Substitutions in a minibinder directed at the ubiquinol-cytochrome c reductase iron-sulfur subunit

A proline set between two cysteines marks this site on the ubiquinol-cytochrome c reductase iron-sulfur subunit from Pseudomonadota, with a glycine-rich loop nearby. All structures and outcomes described here come from computation, and none from measurement.

Target sequence: MSTFSPSEKARAAGAPVEVDIGDIPVGTMKTVEWRGKPVWIIHRSPEQLAALKTLDPLLADPESKRPGFTPKYAENEARSRKPEIFVCVGICTHLGCSPTSHFETGGGGGMGANWQGGFLCPCHGSTFDLAGRVYKNKPAPDNLEVPPYQYLSDTRIIVGVDEDNKA

Starting 72-residue minibinder: DMRAFYLRFSNRELRRILRIIETMIRRIQRFLHDTRGSRSFRDRAMRQAGIAILAVLWPNKFEIEDILEARA

Folding the sequences together gives this model.
């Protein structure tokens, strides 16, 4: 009969995670785990970034004013330190389902002719843009969380640590 | 092309399809709610399947709604 004590994995589940972002193709996403949650790292194309500006009237919280979801360095149009790399917790703010990615624009992906890329939570139909900002009239009350993070180099970030969350 | 497919239908036909999709969504959502605490293999597998089906149903609903709105 094996016994199992709490492991270093349980304590390390909250440890910061270093991520190589240099290998993420433009227009695609990499998923890592931090604190037992999926963290998405999206390498956004120039077209995807340009589309963000057009969406504000359709969004419930376009400036991300709800406290606790957006660190100060990400309080900008792209919700990121550098526009091309978006980092968020991949958990819907309604009841905690994990949204699915829908990066194709327009009607070809079934998200409507004016869809500019983003995420769909299949549990109750909330939709989010490519900065994790929730659309109006959806059950999710808030934008997707941007976790603490910072760059270690041009090709590496660390998730779980930033200027306000130093050792 | 999902939009091209649905553009072939009248508004009456689209509203009928939409009602079917919405009924399917509600039934799956009810199952997910009713089984949320179950750890059985069957219930977990069926929840995964339900979530996968919902991921298809929502885009179809949105497309039909978008077409009906544009035609209004």
């Amino acid at each position: 009969m094996s016994t199992f004590s709490p492991s270093e994995k349980a304590r390390a589940a909250g440890a910061p995670v270093e991520v190589d972002i240099g290998d993420i193709p433009v227009g695609t996403m990499k998923t890592v785990e931090w604190r037992g949650k999926p963290v998405w790292i999206i390498h956004r194309s120039p077209e995807q970034l340009a589309a963000l500006k057009t969406l504000d009237p359709l969004l419930a919280d376009p400036e991300s004013k709800r406290p606790g979801f957006t660190p100060k360095y990400a309080e900008n149009e792209a919700r990121s330190r550098k526009p091309e790399i978006f980092v968020c917790v991949g958990i819907c703010t309604h009841l905690g389902c994990s949204p699915t990615s829908h990066f194709e624009t327009g009607g070809g992906g079934g998200m409507g002719a004016n869809w500019q890329g983003g995420f769909l939570c299949p549990c109750h139909g909330s939709t989010f843009d490519l900065a994790g900002r929730v659309y109006k009239n959806k059950p999710a009350p808030d934008n997707l969380e941007v976790p603490p993070y910072q760059y270690l180099s041009d090709t590496r970030i660390i998730v779980g640590v930033d200027e306000d969350n130093k050792a | 092309d999902m939009r091209a497919f649905y553009l072939r239908f009248s508004n009456r036909e689209l509203r009928r399809i939409l009602r079917i999709i919405e009924t399917m969504i509600r039934r799956i959502q009810r199952f997910l709610h009713d089984t949320r605490g179950s750890r059985s293999f069957r219930d977990r597998a069926m929840r995964q399947a339900g979530i996968a089906i919902l991921a298809v149903l929502w885009p179809n609903k949105f497309e039909i709604e978008d077409i009906l709105e544009a035609r209004a």

Initially, the binder's third helix places Ile51, Leu54 and Trp58 against that proline, target Pro122. Each design is compared with the template, the best design so far, and substitutions carry forward only where stated.

The first design changes binder Ala45 to Arg, at a third-helix position with no lasting target contact. When this substitution is introduced, predicted binding holds steady. Arginine also fails to engage the target, which probably explains the indifference.

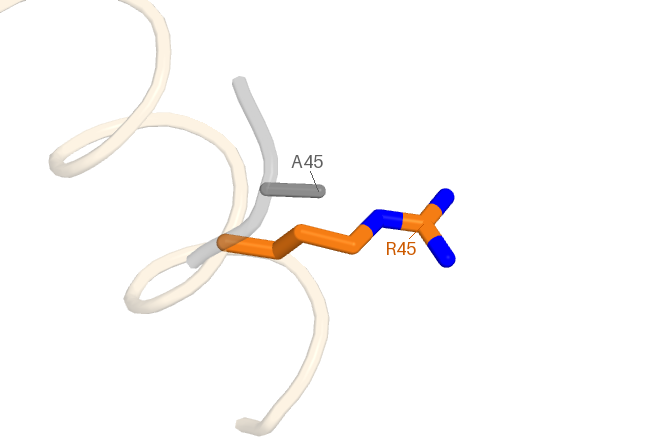
Ala45 to Arg, with the old side chain gray and the new orange; target residues, blue in other close-ups, are too distant to appear. These views use one predicted model apiece and draw its polar contacts as dashes; the text counts only contacts that most of the models share.

The next design changes binder Asp1 to Pro and Ala55 to Leu. Asp1 grazes target Gly108, and Ala55 grazes Leu120 and Pro122. The model suggests that the pair has little effect on binding. Pro1 holds no contact, while Leu55 rests on target Thr100 and Pro122, so leucine apparently fits without evident benefit.

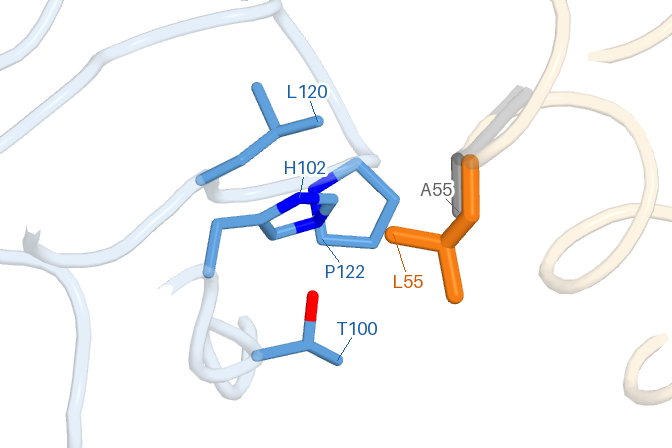
Ala55 to Leu, with target Thr100, His102, Leu120 and Pro122.

Binder Pro59, which lies in the third helix against target Gly110, Met111 and Leu120, is changed to Ser. The computed result is a loss of binding relative to the template. The variant cannot be placed reliably, but a small polar side chain may substitute poorly for a ring beside methionine and leucine.

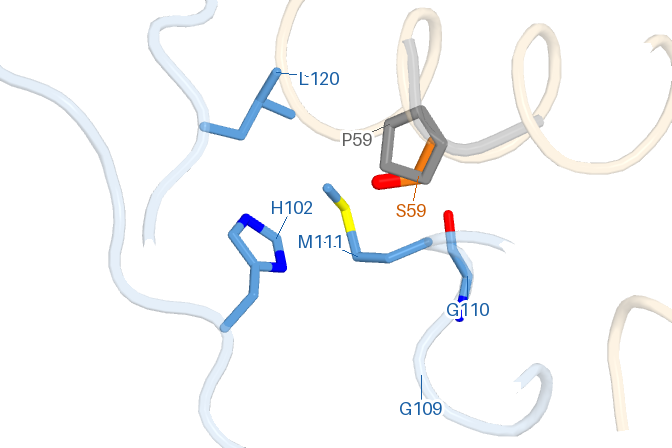
Pro59 to Ser, with target Gly110, Met111 and Leu120.

Binder Gln29 to Leu is combined with Phe62 to Leu. Gln29, in the second helix, hydrogen-bonds to the backbone of target Cys123, while Phe62 covers target Met111, Leu120, Gly125 and Thr127. According to the model, the pair greatly decreases binding. No dependable arrangement emerges. A leucine side chain cannot make glutamine's hydrogen bond, although this design does not separate the two substitutions.

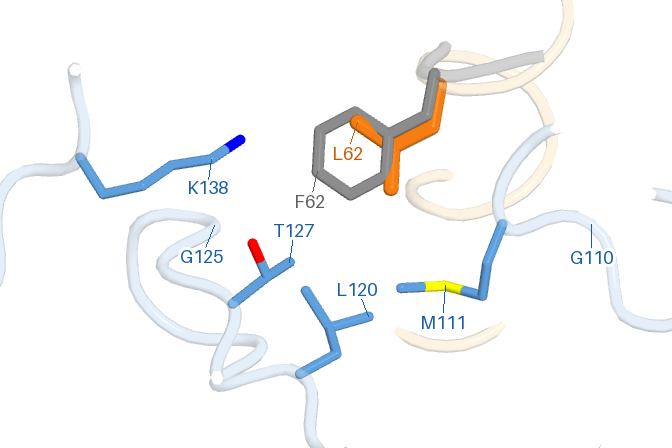
Phe62 to Leu, laid onto the template's pose, with target Met111, Leu120, Gly125 and Thr127.

Binder Phe62 to Leu is now paired with Val56 to Glu, at a third-helix position lacking stable target contact. With these introduced, we see much tighter predicted binding, and this design becomes the template. Leu62 keeps only target Met111, and Glu56 holds no contact. Elsewhere, binder Arg3 gains packing and a backbone hydrogen bond with target Gly107, and binder Ala55 settles on Pro122. The binder may sit better overall, but neither substitution can be credited alone. Since Leu62 is tolerated here, losing Gln29 becomes the likelier cause of the preceding decline.

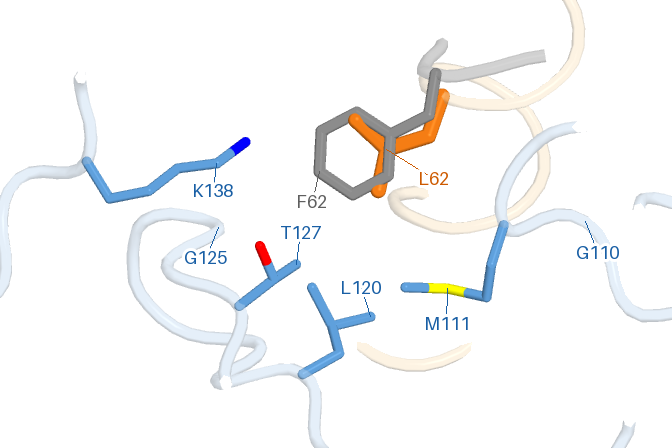
Phe62 to Leu, with target Met111, Leu120, Gly125 and Thr127.

On this template, binder Pro59 to Val replaces the ring touching target Gly110, Met111 and Leu120. The model indicates that binding likely diminishes sharply. Valine retains only Gly110, and binder Met2 and Arg3 lose their backbone hydrogen bonds to target Gly108 and Gly107. Nonpolar character alone thus seems insufficient here.

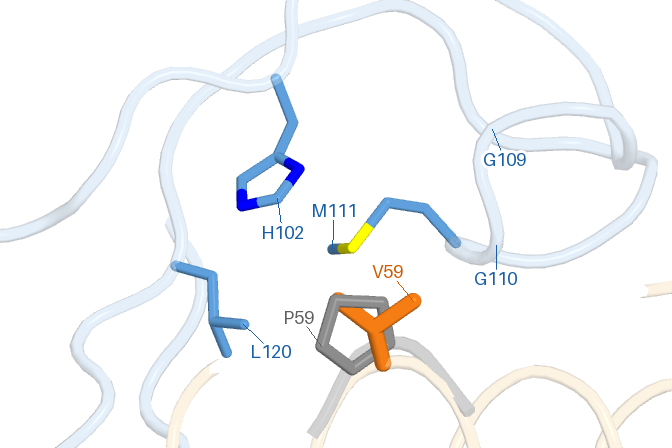
Pro59 to Val, with target Gly110, Met111 and Leu120.

Binder Pro59 to Thr replaces the same ring with a hydroxyl-bearing side chain. The result is a large predicted loss against the template. Threonine also keeps only target Gly110, while binder Arg3 loses its bond to Gly107 and binder Ala55 leaves Pro122. Serine, valine and threonine together suggest that proline's shape or backbone constraint helps seat the binder.

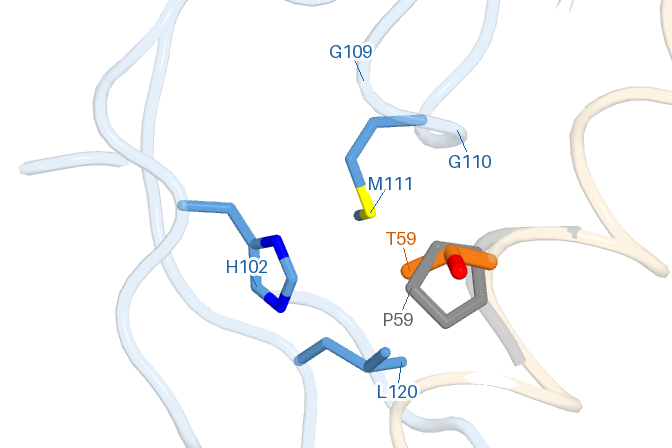
Pro59 to Thr, with target Gly110, Met111 and Leu120.

The neighboring binder Asn60, which only brushes target Gly110, is changed to Gln. According to the model, binding is essentially unaffected. The longer amide finds no stable partner, and the original contact probably contributes little.

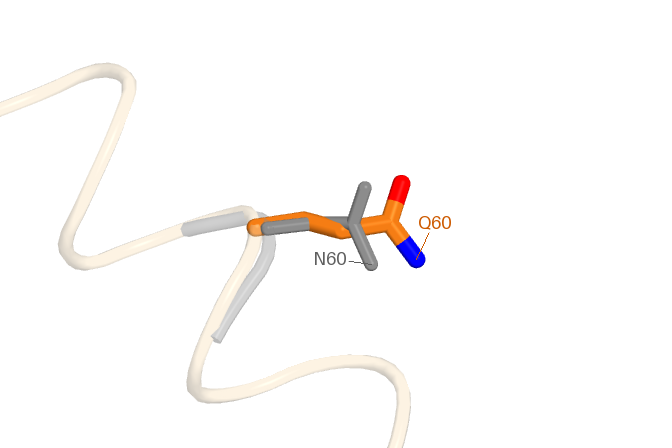
Asn60 to Gln, with no target residue near enough to draw.

Binder Asn60 to His alters the same marginal contact with Gly110. With histidine introduced, predicted binding stays level. The ring does not settle on the target, consistent with a position at the edge of the interface.

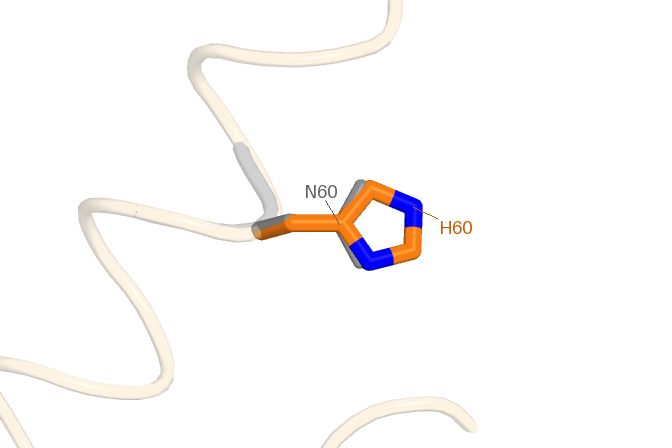
Asn60 to His, with no target residue near enough to draw.

Binder Arg3 is changed to Trp in the first helix. The arginine lies against target Gly107 and Ala113, and its backbone bonds to that of Gly107. From the model, binding is likely much diminished. The variant's placement is uncertain, but a rigid indole may fit the loop too poorly to let the backbones meet.

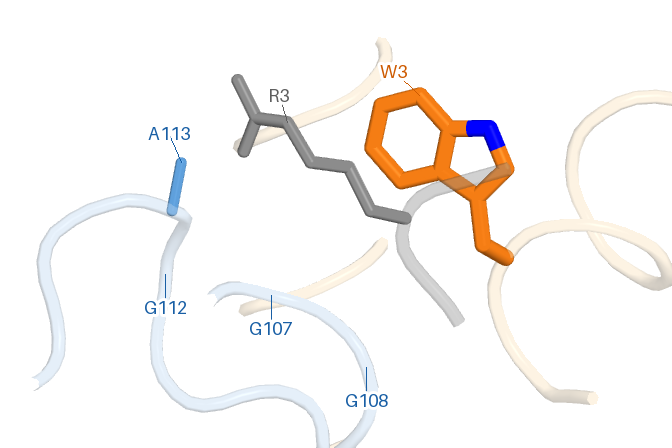
Arg3 to Trp, with target Gly107, Gly108, Gly112 and Ala113.

Binder Met2 to His accompanies Glu63 to Tyr. Met2 forms a backbone hydrogen bond with target Gly108 and rests on Gly109 and Gly110. Glu63 touches target Gly107 and Gly110 and hydrogen-bonds to the backbones of Gly110 and Gly112. Computed binding shows a large loss relative to the template. No reliable complex is obtained. Either aromatic ring could disturb the close approach to the glycines, and their effects cannot be separated.

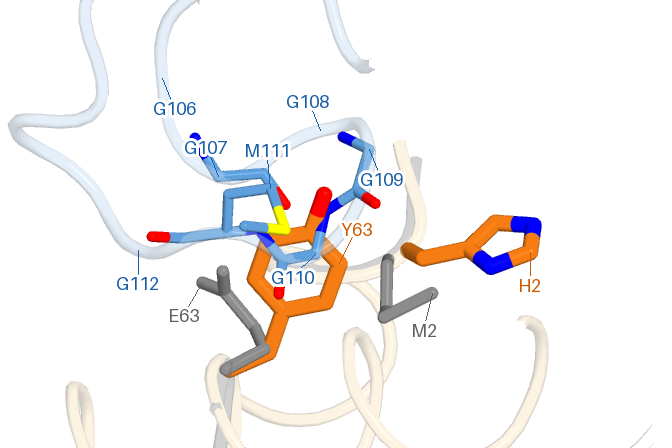
Glu63 to Tyr and Met2 to His, laid onto the template's pose, with target Gly106 through Gly112.

Binder Asp66 to Ala removes a third-helix carboxylate from a residue that touches target Gly112 and hydrogen-bonds to the Ala113 backbone. In the model, this leaves binding about the same. Alanine only skims Gly112. Binder Pro59 trades target Gly110 for His102 and a backbone bond with Met111, while binder Glu63 loses its Gly110 bond and leans on Gly112. These adjustments may offset one another.

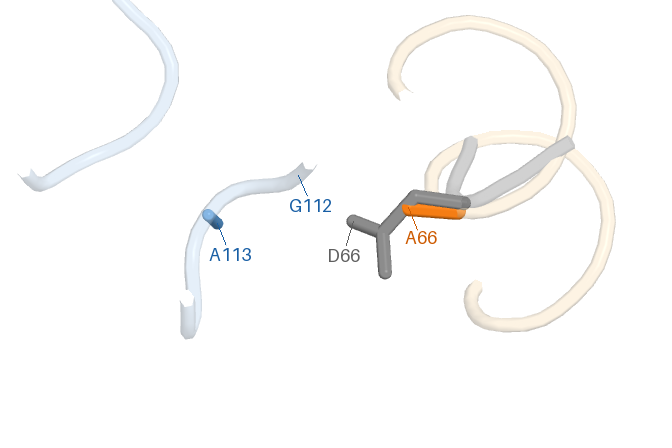
Asp66 to Ala, with target Gly112 and Ala113.

Binder Arg3 to Lys, at the contact with target Gly107 and Ala113, is combined with Asn60 to Gln, near Gly110. Introducing both gives far looser predicted binding. The new contacts are unresolved. Because Gln60 alone is neutral, lysine is the likely cause, suggesting that positive charge cannot stand in for arginine's length and flat guanidinium group.

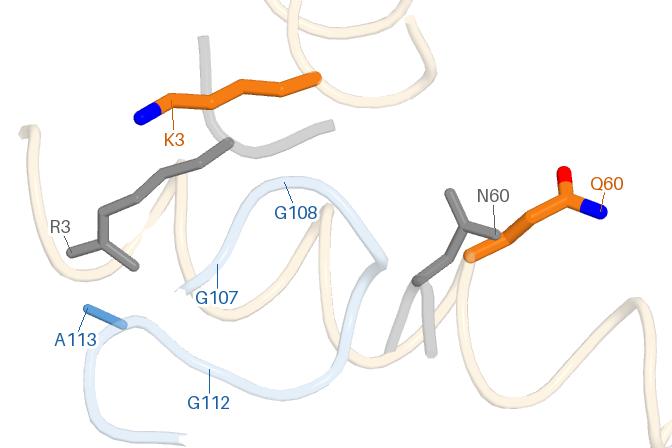
Arg3 to Lys and Asn60 to Gln, with target Gly107, Gly108, Gly112 and Ala113.

Binder Ala55 to Tyr and Asn60 to Tyr replace residues that respectively rest on target Pro122 and graze Gly110. The model suggests that the pair severely weakens binding. It offers no trustworthy placement. Crowding by Tyr55 near Pro122 is plausible, although leucine fits there in the starting background and Tyr60 may also contribute.

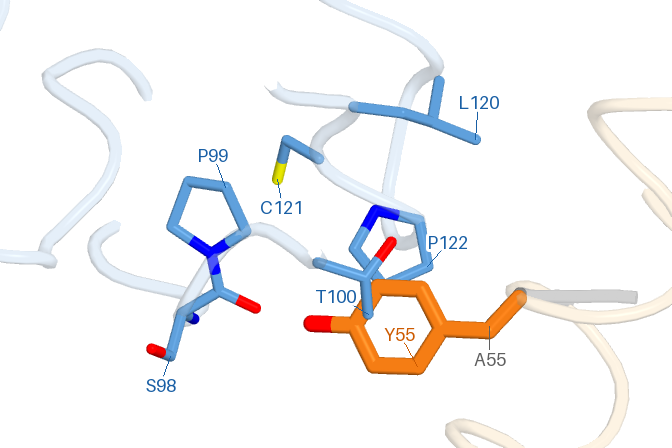
Ala55 to Tyr, laid onto the template's pose, with target Thr100, Leu120, Cys121 and Pro122.

Binder Leu32, a second-helix residue in slight contact with target Cys123, is changed to Phe. The predicted result is a large drop in binding from the template. Phenylalanine does pack against Cys123, so the contacts do not explain the loss.

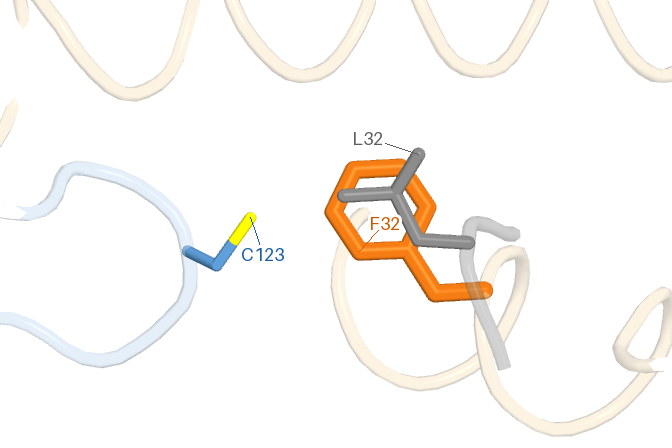
Leu32 to Phe, with target Cys123.

Binder Glu63 to Ala shortens the third-helix residue that meets target Gly107, Gly110 and Gly112. According to the model, this increases binding, and the design becomes the template. Alanine keeps the packing and backbone hydrogen bond with Gly110 and gives up the other contacts. A small neutral residue may suit this loop by avoiding the cost of stripping water from a carboxylate.

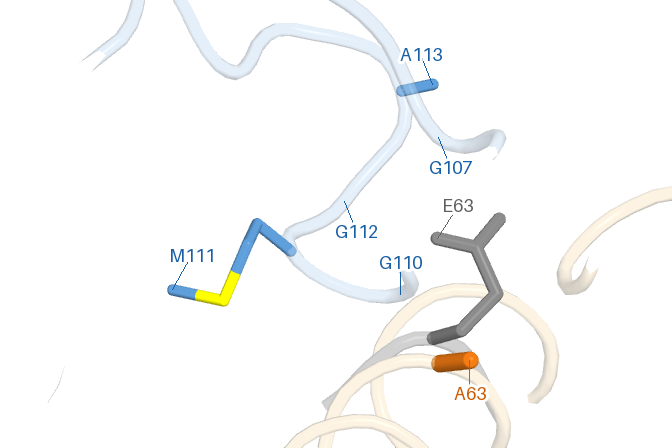
Glu63 to Ala, with target Gly107, Gly110 and Gly112.

Binder Leu62, which touches target Met111, is returned to Phe. With the ring restored, we see steady predicted binding. Phenylalanine additionally reaches target Leu120 and Thr127, apparently without benefit. This hints that Glu56 matters to the earlier gain, although the background now differs and its contacts offer no explanation.

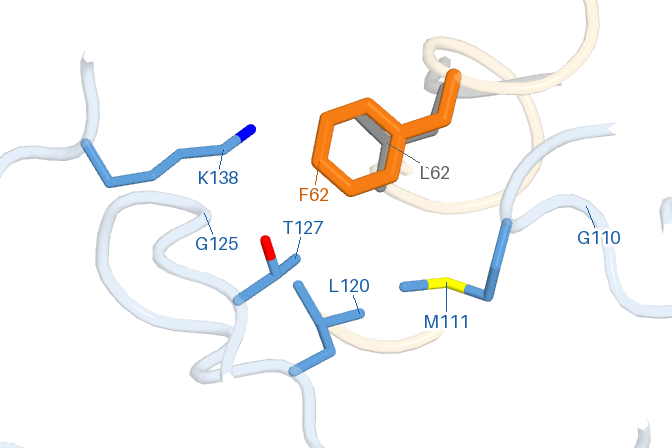
Leu62 to Phe, with target Met111, Leu120 and Thr127.

Binder Ala45 to Arg is repeated on the current template, where the alanine still lacks a stable target contact. From the model, it likely has no appreciable effect on binding. Arginine again finds no partner, presumably because it lies outside the interface.

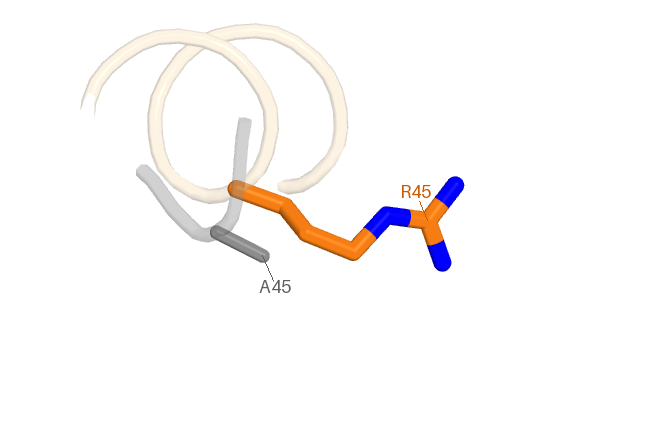
Ala45 to Arg, with no target residue near enough to draw.

Binder Ile51, now resting against target Cys123, is changed to Lys. Computed binding shows a loss relative to the template. Lysine still touches Cys123, so the likely difference is chemical, with a flexible, charged side chain suiting this nonpolar contact less well than a branched hydrocarbon.

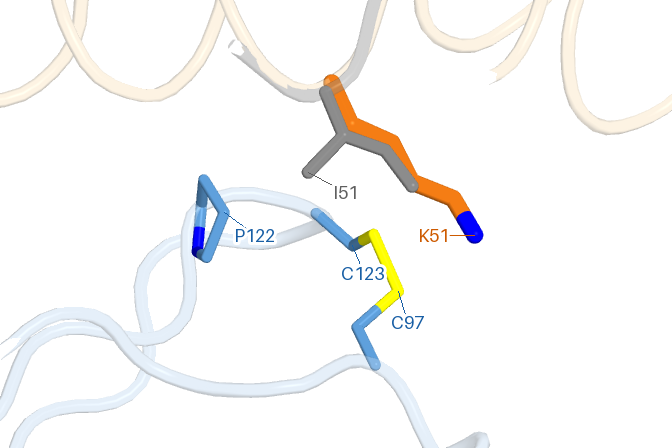
Ile51 to Lys, with target Cys97, Pro122 and Cys123.

The best design overall carries Val56 to Glu, Phe62 to Leu and Glu63 to Ala. It is predicted to bind far better than the starting design, and its interface is modelled with confidence.

Final sequence: DMRAFYLRFSNRELRRILRIIETMIRRIQRFLHDTRGSRSFRDRAMRQAGIAILAELWPNKLAIEDILEARA

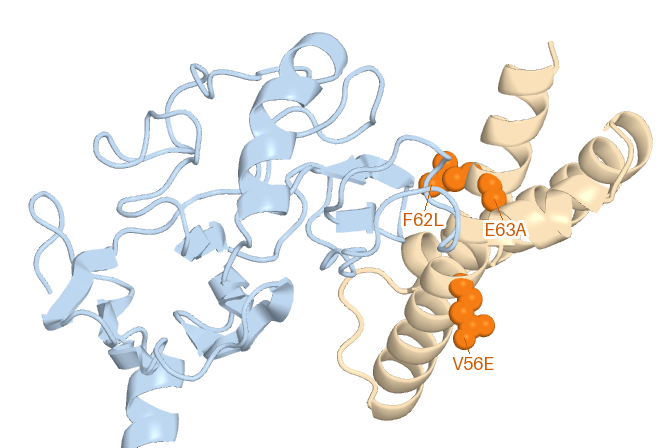
The final complex, with the target pale blue, the binder pale orange and side chains that differ from the start as orange spheres.

The predictions favor a binder that engages two neighboring surfaces. Around target Pro122 and Cys123, nonpolar binder residues Ile51, Leu54, Ala55 and Trp58 supply the packing, while Gln29 and Trp58 hydrogen-bond to the target backbone. Leu54 and Trp58 are never varied, so their importance is inferred from contacts alone. Along target Gly107 to Ala113, the predictions favor close backbone pairing through binder Met2, Arg3 and Ala63, with arginine preferred at position 3 and a small neutral side chain at 63. Between these surfaces, binder position 59 favors proline, and position 62 accepts leucine or phenylalanine against target Met111.

Binder positions 45, 60 and 66 tolerate the single substitutions tried, and Glu56 is worth keeping although its role is unexplained. The predictions disfavor replacing Pro59 or Arg3, placing lysine at 51 or placing phenylalanine at 32. Paired substitutions also argue, less certainly, against removing Gln29 or adding aromatic rings at positions 2, 55 and 63.